A nanobody against a mycobacterial MarR family regulator

The target was a MarR family transcriptional regulator from Mycobacteriaceae.

Target sequence: MSRVLFGQAHRLSVMVGIARGGREFALSKLADELGFENLSSIQDPIRDLEAAELITRMPKVANKVRFRRNKSYAWTWAKELASRYPEE

Starting nanobody, numbered sequentially: QVQLVESGGGLVQAGGSLRLSCAASGITSSLNGMGWYRQAPGKERELVAGIMSAVRLTYYADSVKGRFTISRDNAKNTVYLQMNSLKPEDTAVYYCAARDLRSPYSDYWGQGTQVTVSS

Here is the predicted structure of the unmutated complex.
Amino acid sequence: MSRVLFGQAHRLSVMVGIARGGREFALSKLADELGFENLSSIQDPIRDLEAAELITRMPKVANKVRFRRNKSYAWTWAKELASRYPEE
Amino acid sequence: QVQLVESGGGLVQAGGSLRLSCAASGITSSLNGMGWYRQAPGKERELVAGIMSAVRLTYYADSVKGRFTISRDNAKNTVYLQMNSLKPEDTAVYYCAARDLRSPYSDYWGQGTQVTVSS
């Protein structure tokens, strides 16, 4: 299956979704909250965030892939950007 | 400690171009976010353009979209703002800002560089 490419609004929506949630999140719940049917829709932004050390992969609980949101100014800045570009 | 030095400001006629540079020292990680803000006399400082290259995100204020381009040279720890089709309303002091993406509280600013666009 080809990798899903996404634009600036998609990446911003993922970051804001993480920033507005709790310190830990399940990947499937994040996808549901953002309105995506498949986890593949957010795999690239999640991979980029993990590689940038903005999130950290946690051990699975009940077969759910989970991450911790690391402290960063990036989350504050993402929310500022979203307030200037509502993606609706 | 982080130090930001802006350059490239000046006086230019409307329709002209300038390229601003912001050299950062003390930030050696590609994880930082960098951006440009501007403040005209009597107005609030506003975000003009930003870049978080580690997550492939760029931002532009509506007033500069299509005219300004932000870019970053990670090897030089330098961010650029290419400003084309300048208008008198772009006249302001332009500030470079950097954020340490590994810290929720680190927020660094340059001294500012004046851009003046004459009609």
């Amino acid at each position: 299956m080809s990798r899903v490419l996404f634009g600036q609004a998609h990446r911003l929506s993922v970051m804001v979704g993480i920033a507005r949630g709790g310190r830990e999140f399940a990947l499937s719940k994040l996808a549901d909250e953002l309105g995506f049917e498949n986890l593949s829709s957010i795999q690239d932004p999640i991979r980029d965030l993990e590689a940038a050390e903005l999130i950290t992969r946690m051990p699975k609980v009940a077969n759910k892939v989970r991450f911790r949101r690391n402290k960063s100014y990036a989350w504050t800045w993402a929310k500022e950007l979203a307030s200037r570009y509502p993606e609706e | 400690q982080v130090q930001l030095v802006e350059s490239g400001g000046g006086l230019v006629q409307a329709g002209g171009s300038l390229r601003l540079s912001c050299a950062a020292s003390g930030i050696t990680s590609s994880l930082n976010g960098m951006g440009w803000y501007r403040q005209a006399p009597g107005k609030e400082r506003e975000l003009v353009a930003g870049i978080m290259s580690a997550v492939r995100l760029t931002y532009y204020a509506d007033s500069v979209k299509g005219r300004f381009t932000i870019s970053r040279d990670n090897a030089k720890n330098t961010v650029y703002l290419q400003m084309n089709s300048l208008k008198p309303e772009d006249t302001a002091v332009y500030y470079c800002a950097a954020r340490d993406l590994r810290s929720p509280y680190s927020d660094y600013w340059g001294q500012g560089t004046q851009v003046t666009v004459s009609s």

All structures and effects of mutation described here were predicted by computation rather than measured.

Step 1. The variant carrying A54H and V55E in CDR2 was predicted to bind less tightly than its parent, the starting design. Binder Val55 had rested on target Leu49 and made a backbone hydrogen bond to Arg11, while binder Ala54 grazed target Asp48 and Ala52. The variant could not be placed reliably. A carboxylate may have been ill suited to a site beside a leucine and an aspartate, but the larger histidine could also have been responsible.

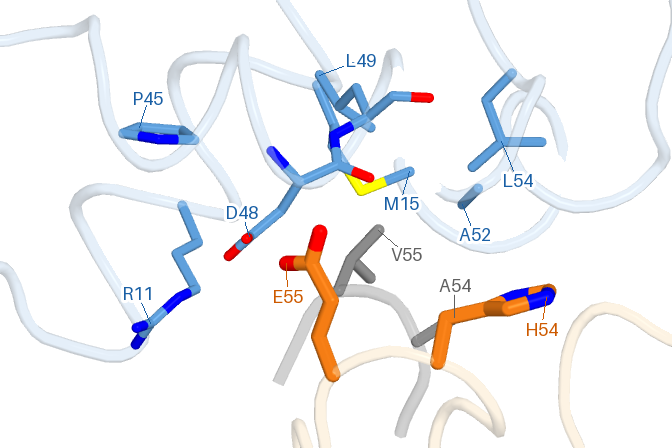
A54H and V55E laid onto the parent's pose near target Arg11, Asp48, Leu49 and Ala52, with old side chains gray, new ones orange and target residues blue. These views use one predicted model apiece and draw its polar contacts as dashes; the text goes by what most predictions agree on, which may be fewer bonds.

Step 2. With L57Q in CDR2 and P104I in CDR3, the binder was expected to hold the target more loosely. Binder Leu57 had packed against target Gln8 and Leu12, and binder Pro104 against target Lys71 and Ser72. No dependable structure emerged. Losing a leucine-to-leucine contact to a polar amide was a plausible cost, though neither mutation was tested alone.

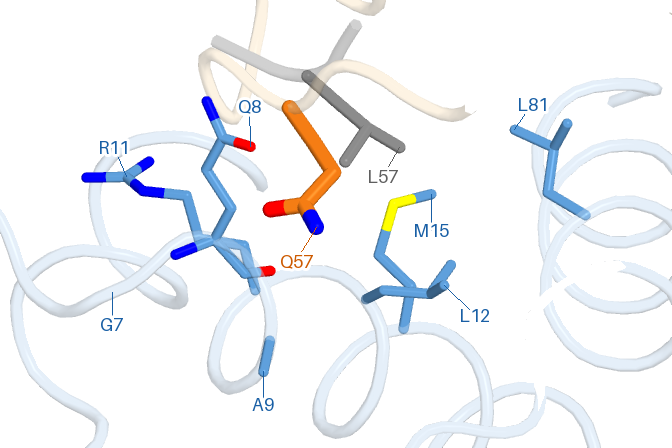
L57Q near target Gln8, Arg11 and Leu12.

Step 3. The CDR3 variant L101A performed worse than the parent in the prediction. Binder Leu101 had covered target Ala74 and made a backbone hydrogen bond to Ser72; with alanine, the binding mode became uncertain. Because alanine retains the same backbone groups, the loss suggested that side-chain bulk mattered here.

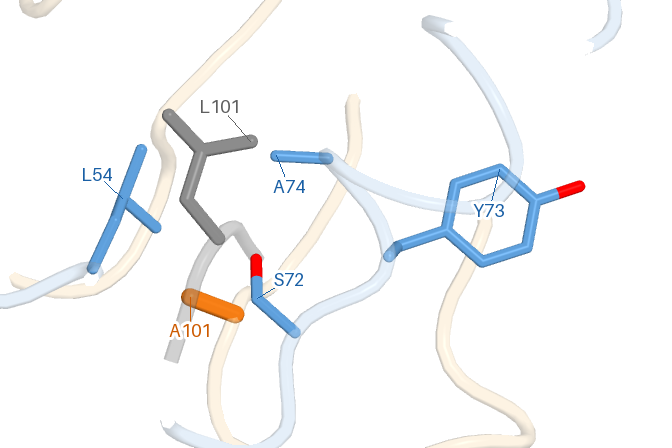
L101A laid onto the parent's pose beside target Ser72, Tyr73 and Ala74.

Step 4. The computed verdict on N32S in CDR1 and S53E in CDR2 was essentially unchanged binding, and the parent was retained. Neither position touched the target consistently, before or after mutation. Elsewhere, binder Leu31 left target Ala52 and binder Pro104 left target Lys71, which implied that those contacts contributed little.

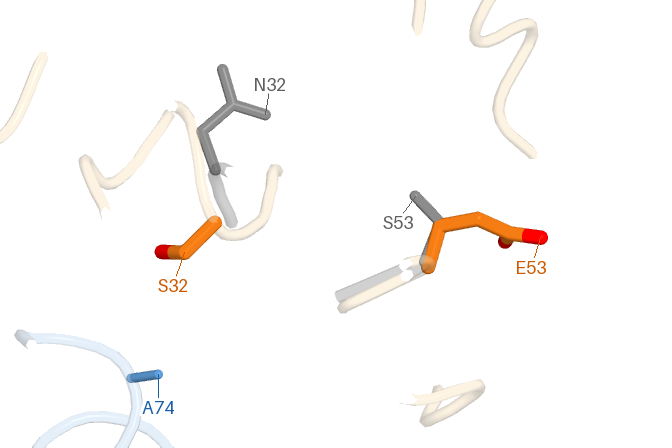
N32S and S53E, shown with target Ala74.

Step 5. Relative to the parent, P104N in CDR3 was predicted to favor complex formation, and it was carried forward. Proline had lain against target Lys71 and Ser72, whereas asparagine only brushed Tyr73. The binder shifted, however: its Tyr59 reached target Leu12, its Arg99 formed a salt bridge with target Glu80, and its Leu101 made a backbone-to-backbone hydrogen bond with target Tyr73. It gave up packing on target Ala52 and Arg84, and that of its Arg99 on target Tyr73. Removing the proline ring may have freed the loop to settle more favorably.

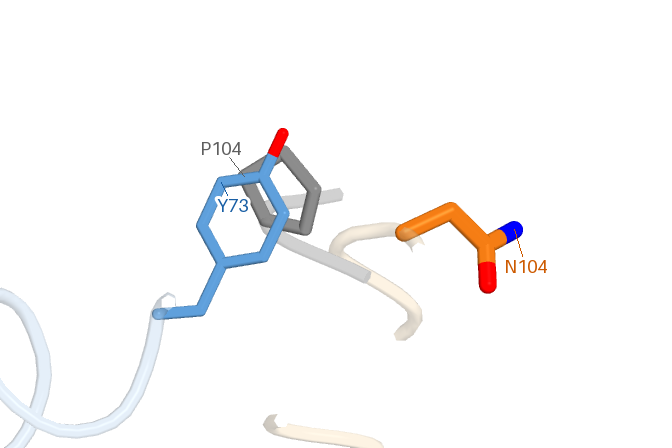
P104N beside target Tyr73, with the old binder laid onto the new pose.

Step 6. The complex with the CDR2 variant M52W and V55Q was modelled as far weaker than the parent's. Binder Met52 had packed against target Ala74 and Trp77, and binder Val55 against target Leu49. The variant found no convincing position. A rigid indole might have overfilled the first site, or glutamine might have been too polar for the second.

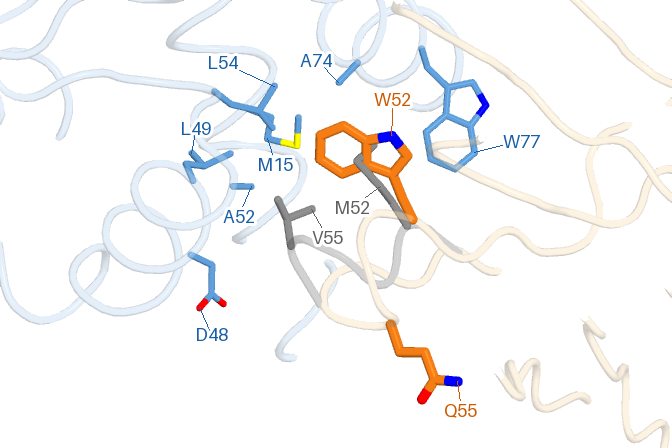
M52W and V55Q laid onto the parent's pose near target Leu49, Ala74 and Trp77.

Step 7. With A54I alone in CDR2, the binder was predicted to hold the target far more loosely. Alanine had only skimmed target Asp48 and Ala52, yet isoleucine left the complex without a reliable structure. The light contact probably did not mean that there was room for a branched side chain against this helix.

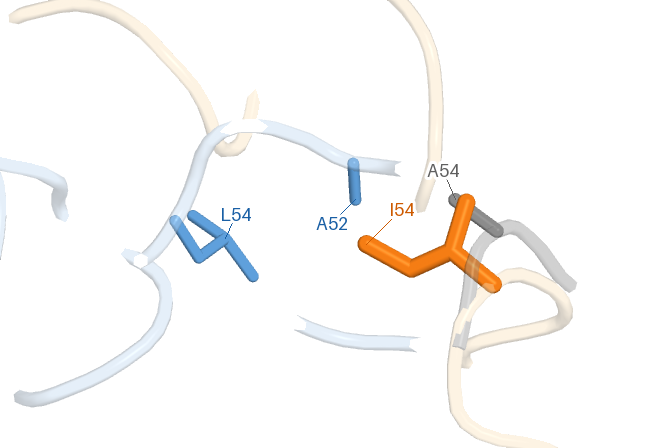
A54I near target Ala52 and Leu54.

Step 8. The variant with M52F in CDR2 and L101F in CDR3 outperformed the parent in the prediction and replaced it. Binder Phe52 kept methionine's contacts with target Ala74 and Trp77 and added Leu54. Binder Phe101 packed on target Tyr73, Ala74 and Trp77 as leucine had, though without the backbone hydrogen bonds. Binder Leu57 also reached target Trp77. Flat, nonpolar rings appeared to suit this aromatic patch, but the credit could not be divided between them.

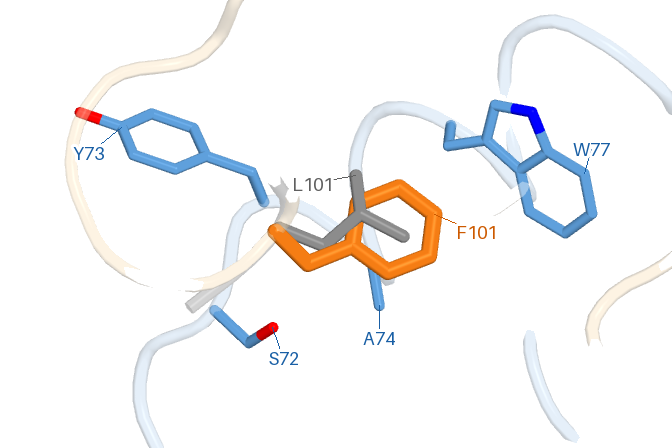
L101F with target Ser72, Tyr73, Ala74 and Trp77.

Step 9. The computed verdict on T58I in CDR2 and Y105S in CDR3 was greatly reduced binding. Binder Thr58 had met target Gln8 through packing and a backbone hydrogen bond, while binder Tyr105 lay on target Tyr73 and hydrogen-bonded to Glu80. Serine would struggle to span the same distance, and isoleucine replaced a hydroxyl with nonpolar bulk. Without a trustworthy structure, the cause remained open.

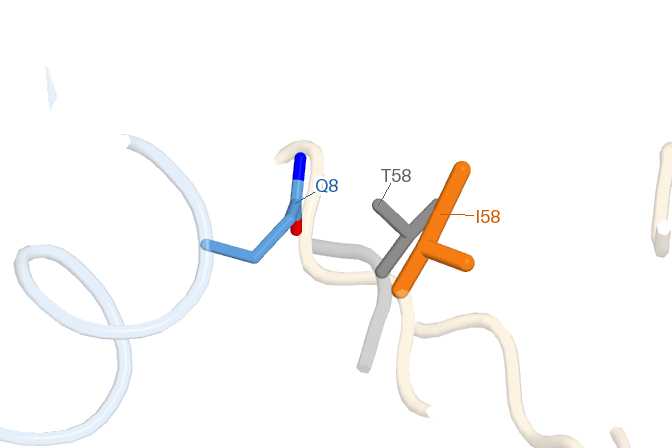
T58I beside target Gln8.

Step 10. Relative to the parent, R56S in CDR2 was predicted to disfavor complex formation. Arginine had formed a salt bridge with target Asp48 while lying close to the like charges of target Arg11 and Arg47. Serine merely packed against target Arg11. The ion pair was apparently worth more than relief from the repulsion.

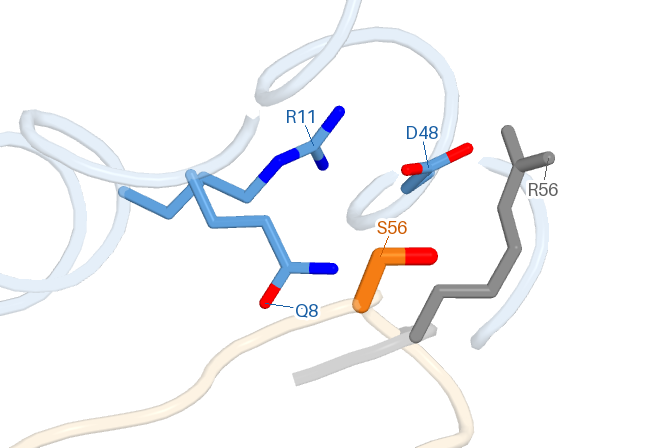
R56S with target Gln8, Arg11 and Asp48.

Step 11. The variant carrying V55A in CDR2 and F101L in CDR3 was expected to bind far less tightly than the parent. Binder Val55 had contacted target Asp48 and Leu49, and binder Phe101 the patch around target Ala74. The variant's placement was uncertain. Both mutations trimmed nonpolar surface, but earlier parents had accommodated leucine at 101, so the valine's loss or the combination may have mattered.

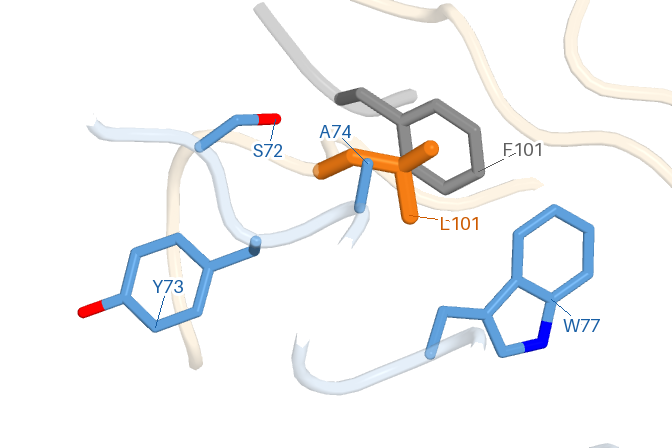
F101L near target Tyr73, Ala74 and Trp77.

Step 12. With G33L in CDR1 and T58R in CDR2, the binder was predicted to hold the target more tightly, and it became the parent. Binder Leu33 packed against target Trp77, which glycine had scarcely reached. Binder Arg58 kept the backbone hydrogen bond to target Gln8 but lost threonine's packing. The pose moved, and the salt bridge from binder Arg99 to target Glu80 disappeared. Fuller coverage of the tryptophan was a reasonable explanation, although G33L was never tested alone.

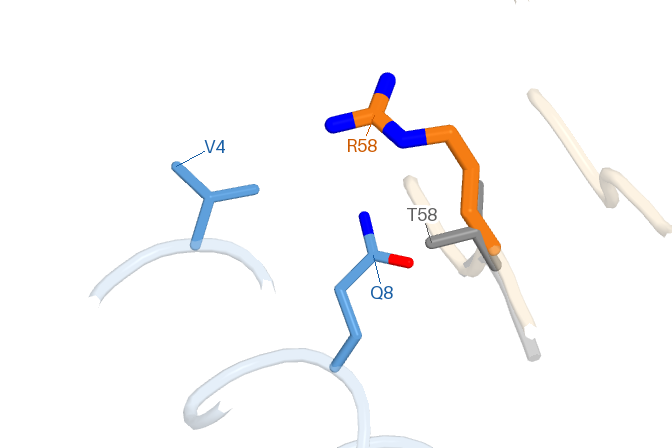
T58R near target Val4 and Gln8.

Step 13. The CDR3 variant F101E performed far worse than the parent in the prediction. The ring had rested on target Tyr73, Ala74 and Trp77, and glutamate gave no well-defined complex. The mutation presumably both removed packing and brought a charge to a surface unable to compensate for its desolvation.

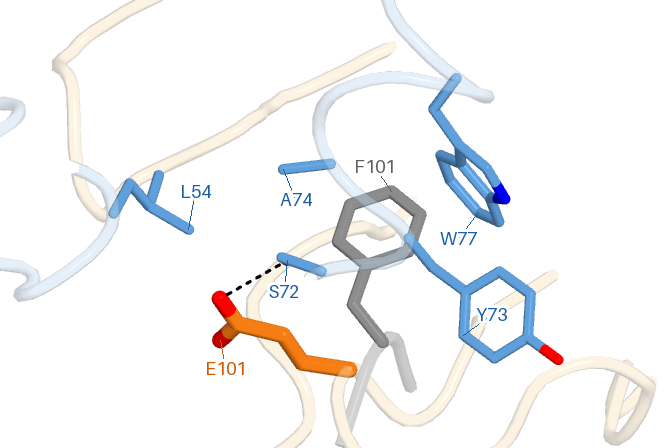
F101E with target Leu54, Tyr73, Ala74 and Trp77.

Step 14. The computed verdict on S53E in CDR2 and R99K in CDR3 was improved binding, and both were kept. Binder Lys99 packed against target Trp77, which arginine had only grazed, while binder position 53 still made no lasting contact. Lysine's methylene chain and positive charge can both suit an indole. That made R99K the likelier contributor, particularly as S53E had been part of a neutral pair in step 4, albeit on another parent.

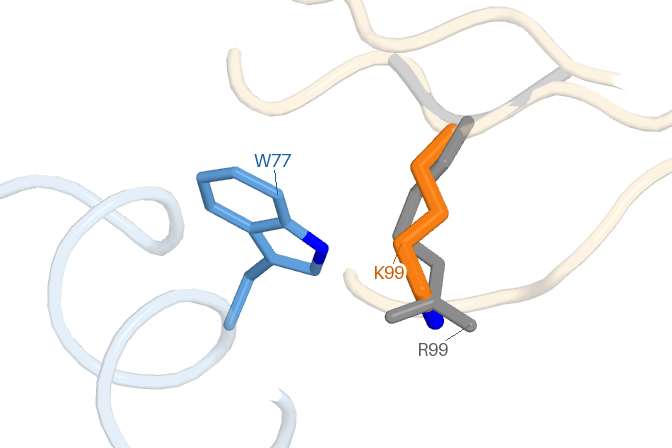
R99K beside target Trp77.

Step 15. Relative to the parent, F101T with Y105A in CDR3 was predicted to disfavor complex formation strongly. Binder Thr101 kept target Ala74 and made a backbone hydrogen bond to Ser72, but lost the ring's contacts with Tyr73 and Trp77. Binder Ala105 retained none of tyrosine's contacts with target Tyr73, Thr76, Trp77 and Glu80. The binder shifted, and among other changes its Leu31 left target Leu54 and its Tyr59 left target Trp77. Reduced aromatic packing was the probable cause.

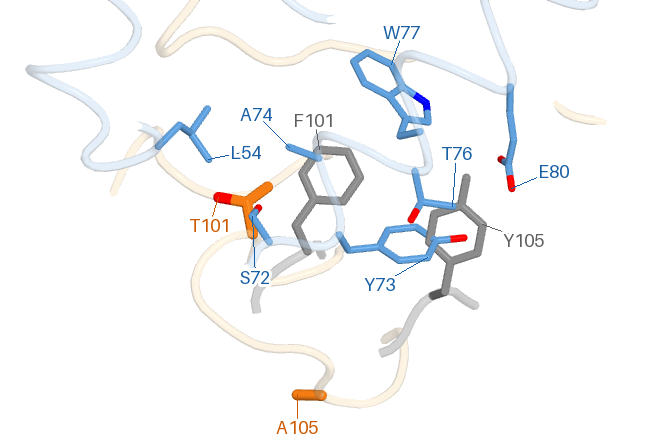
F101T and Y105A with target Tyr73, Ala74, Trp77 and Glu80.

Step 16. The complex with R56F in CDR2 and F101M in CDR3 was modelled as far weaker than the parent's. Binder Phe56 touched target Asp48 but could not replace the salt bridge. Binder Met101 retained target Tyr73 and Ala74 but missed Trp77. The pose changed as well, and the contacts lost included that of binder Phe52 with target Leu54. Either mutation could have contributed.

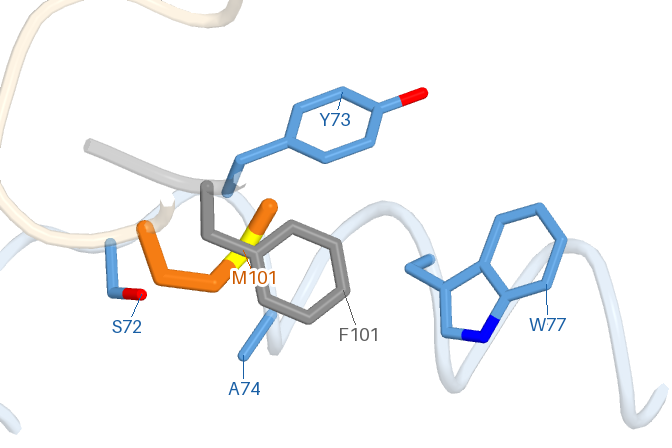
F101M near target Tyr73, Ala74 and Trp77.

Step 17. With Y105A alone in CDR3, the binder was predicted to hold the target about as well as the parent, which stayed in place. Alanine kept contact with target Tyr73 but gave up packing on Thr76, Trp77 and Glu80, along with hydrogen bonds to Glu80 and the Trp77 backbone. These extensive contacts seemed to bring little net benefit. The loss in step 15 therefore pointed to F101T, alone or in combination.

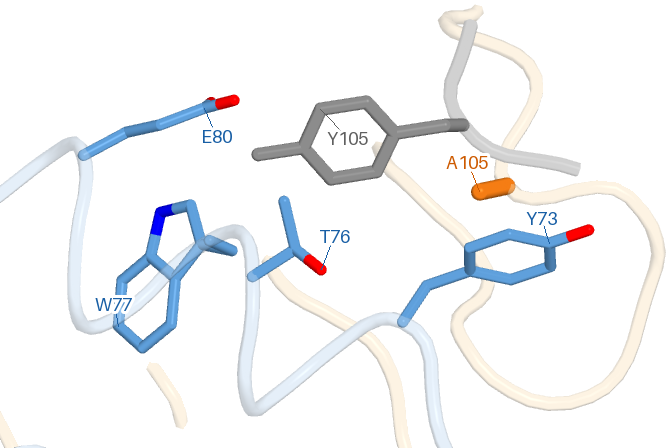
Y105A with target Tyr73, Thr76, Trp77 and Glu80.

Step 18. The variant with L33N in CDR1 and Y105I in CDR3 performed far worse than the parent in the prediction. Both original side chains had touched target Trp77, and the variant could not be positioned with confidence. Since binder position 105 had tolerated alanine, suspicion fell on placing a polar asparagine against the indole, though branched isoleucine might also have fitted poorly.

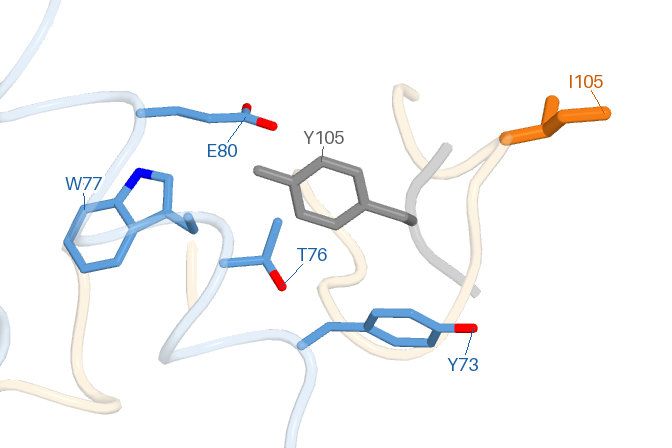
Y105I laid onto the parent's pose near target Tyr73, Trp77 and Glu80.

Step 19. The computed verdict on R56E and R58D in CDR2 was reduced binding. Binder Glu56 placed a negative charge beside target Asp48, where arginine had made a salt bridge. Binder position 58 only brushed target Gln8 before and after. Charge reversal at 56 was the more plausible cause, in agreement with step 10.

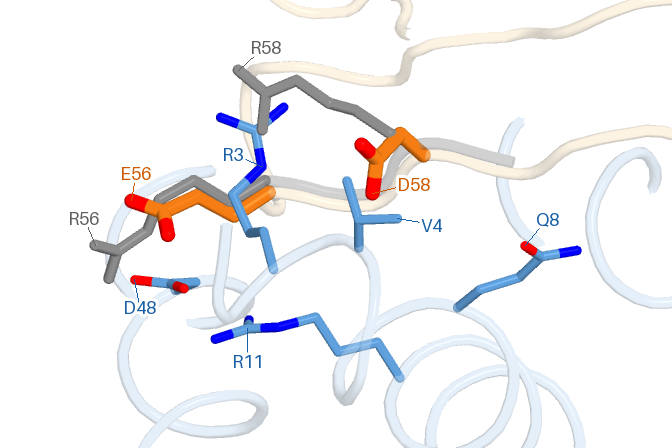
R56E and R58D near target Gln8, Arg11 and Asp48.

The best design was the product of step 14, carrying G33L, M52F, S53E, T58R, R99K, L101F and P104N. It was predicted to bind far better than the starting nanobody, with moderate confidence in the modelled interface.

Final sequence: QVQLVESGGGLVQAGGSLRLSCAASGITSSLNLMGWYRQAPGKERELVAGIFEAVRLRYYADSVKGRFTISRDNAKNTVYLQMNSLKPEDTAVYYCAAKDFRSNYSDYWGQGTQVTVSS

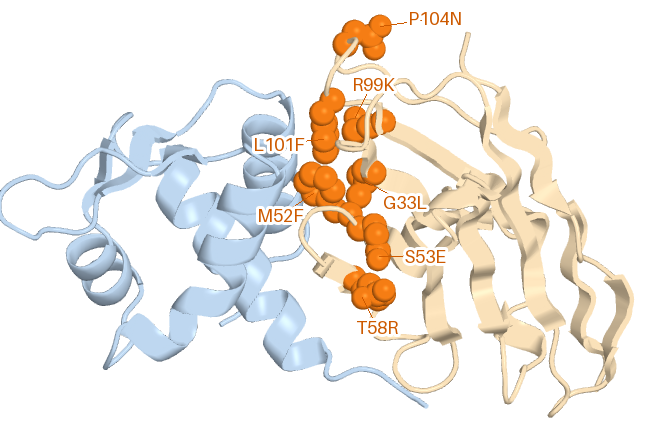
The final complex, with the target pale blue, the binder pale orange and side chains that differ from the start as orange spheres.

Above all, the predictions favored packing around target Trp77 and the nearby Leu54, Tyr73 and Ala74. The binder supplied this through phenylalanines at 52 and 101, supported by Leu33, Leu57, Tyr59 and Lys99, with asparagine preferred to proline at 104. At the neighboring site, the favored designs kept a small Ala54, a nonpolar Val55 against target Leu49, and a positive Arg56 paired with target Asp48. Binder Tyr105, despite its many contacts, could be reduced to alanine.

The predictions argued against small or acidic residues at binder position 101, added bulk at 54, and loss of the positive charge at 56. Polar replacements at 33, 55 and 57 and tryptophan at 52 also appeared only in designs predicted to bind more weakly, although that evidence came from paired mutations.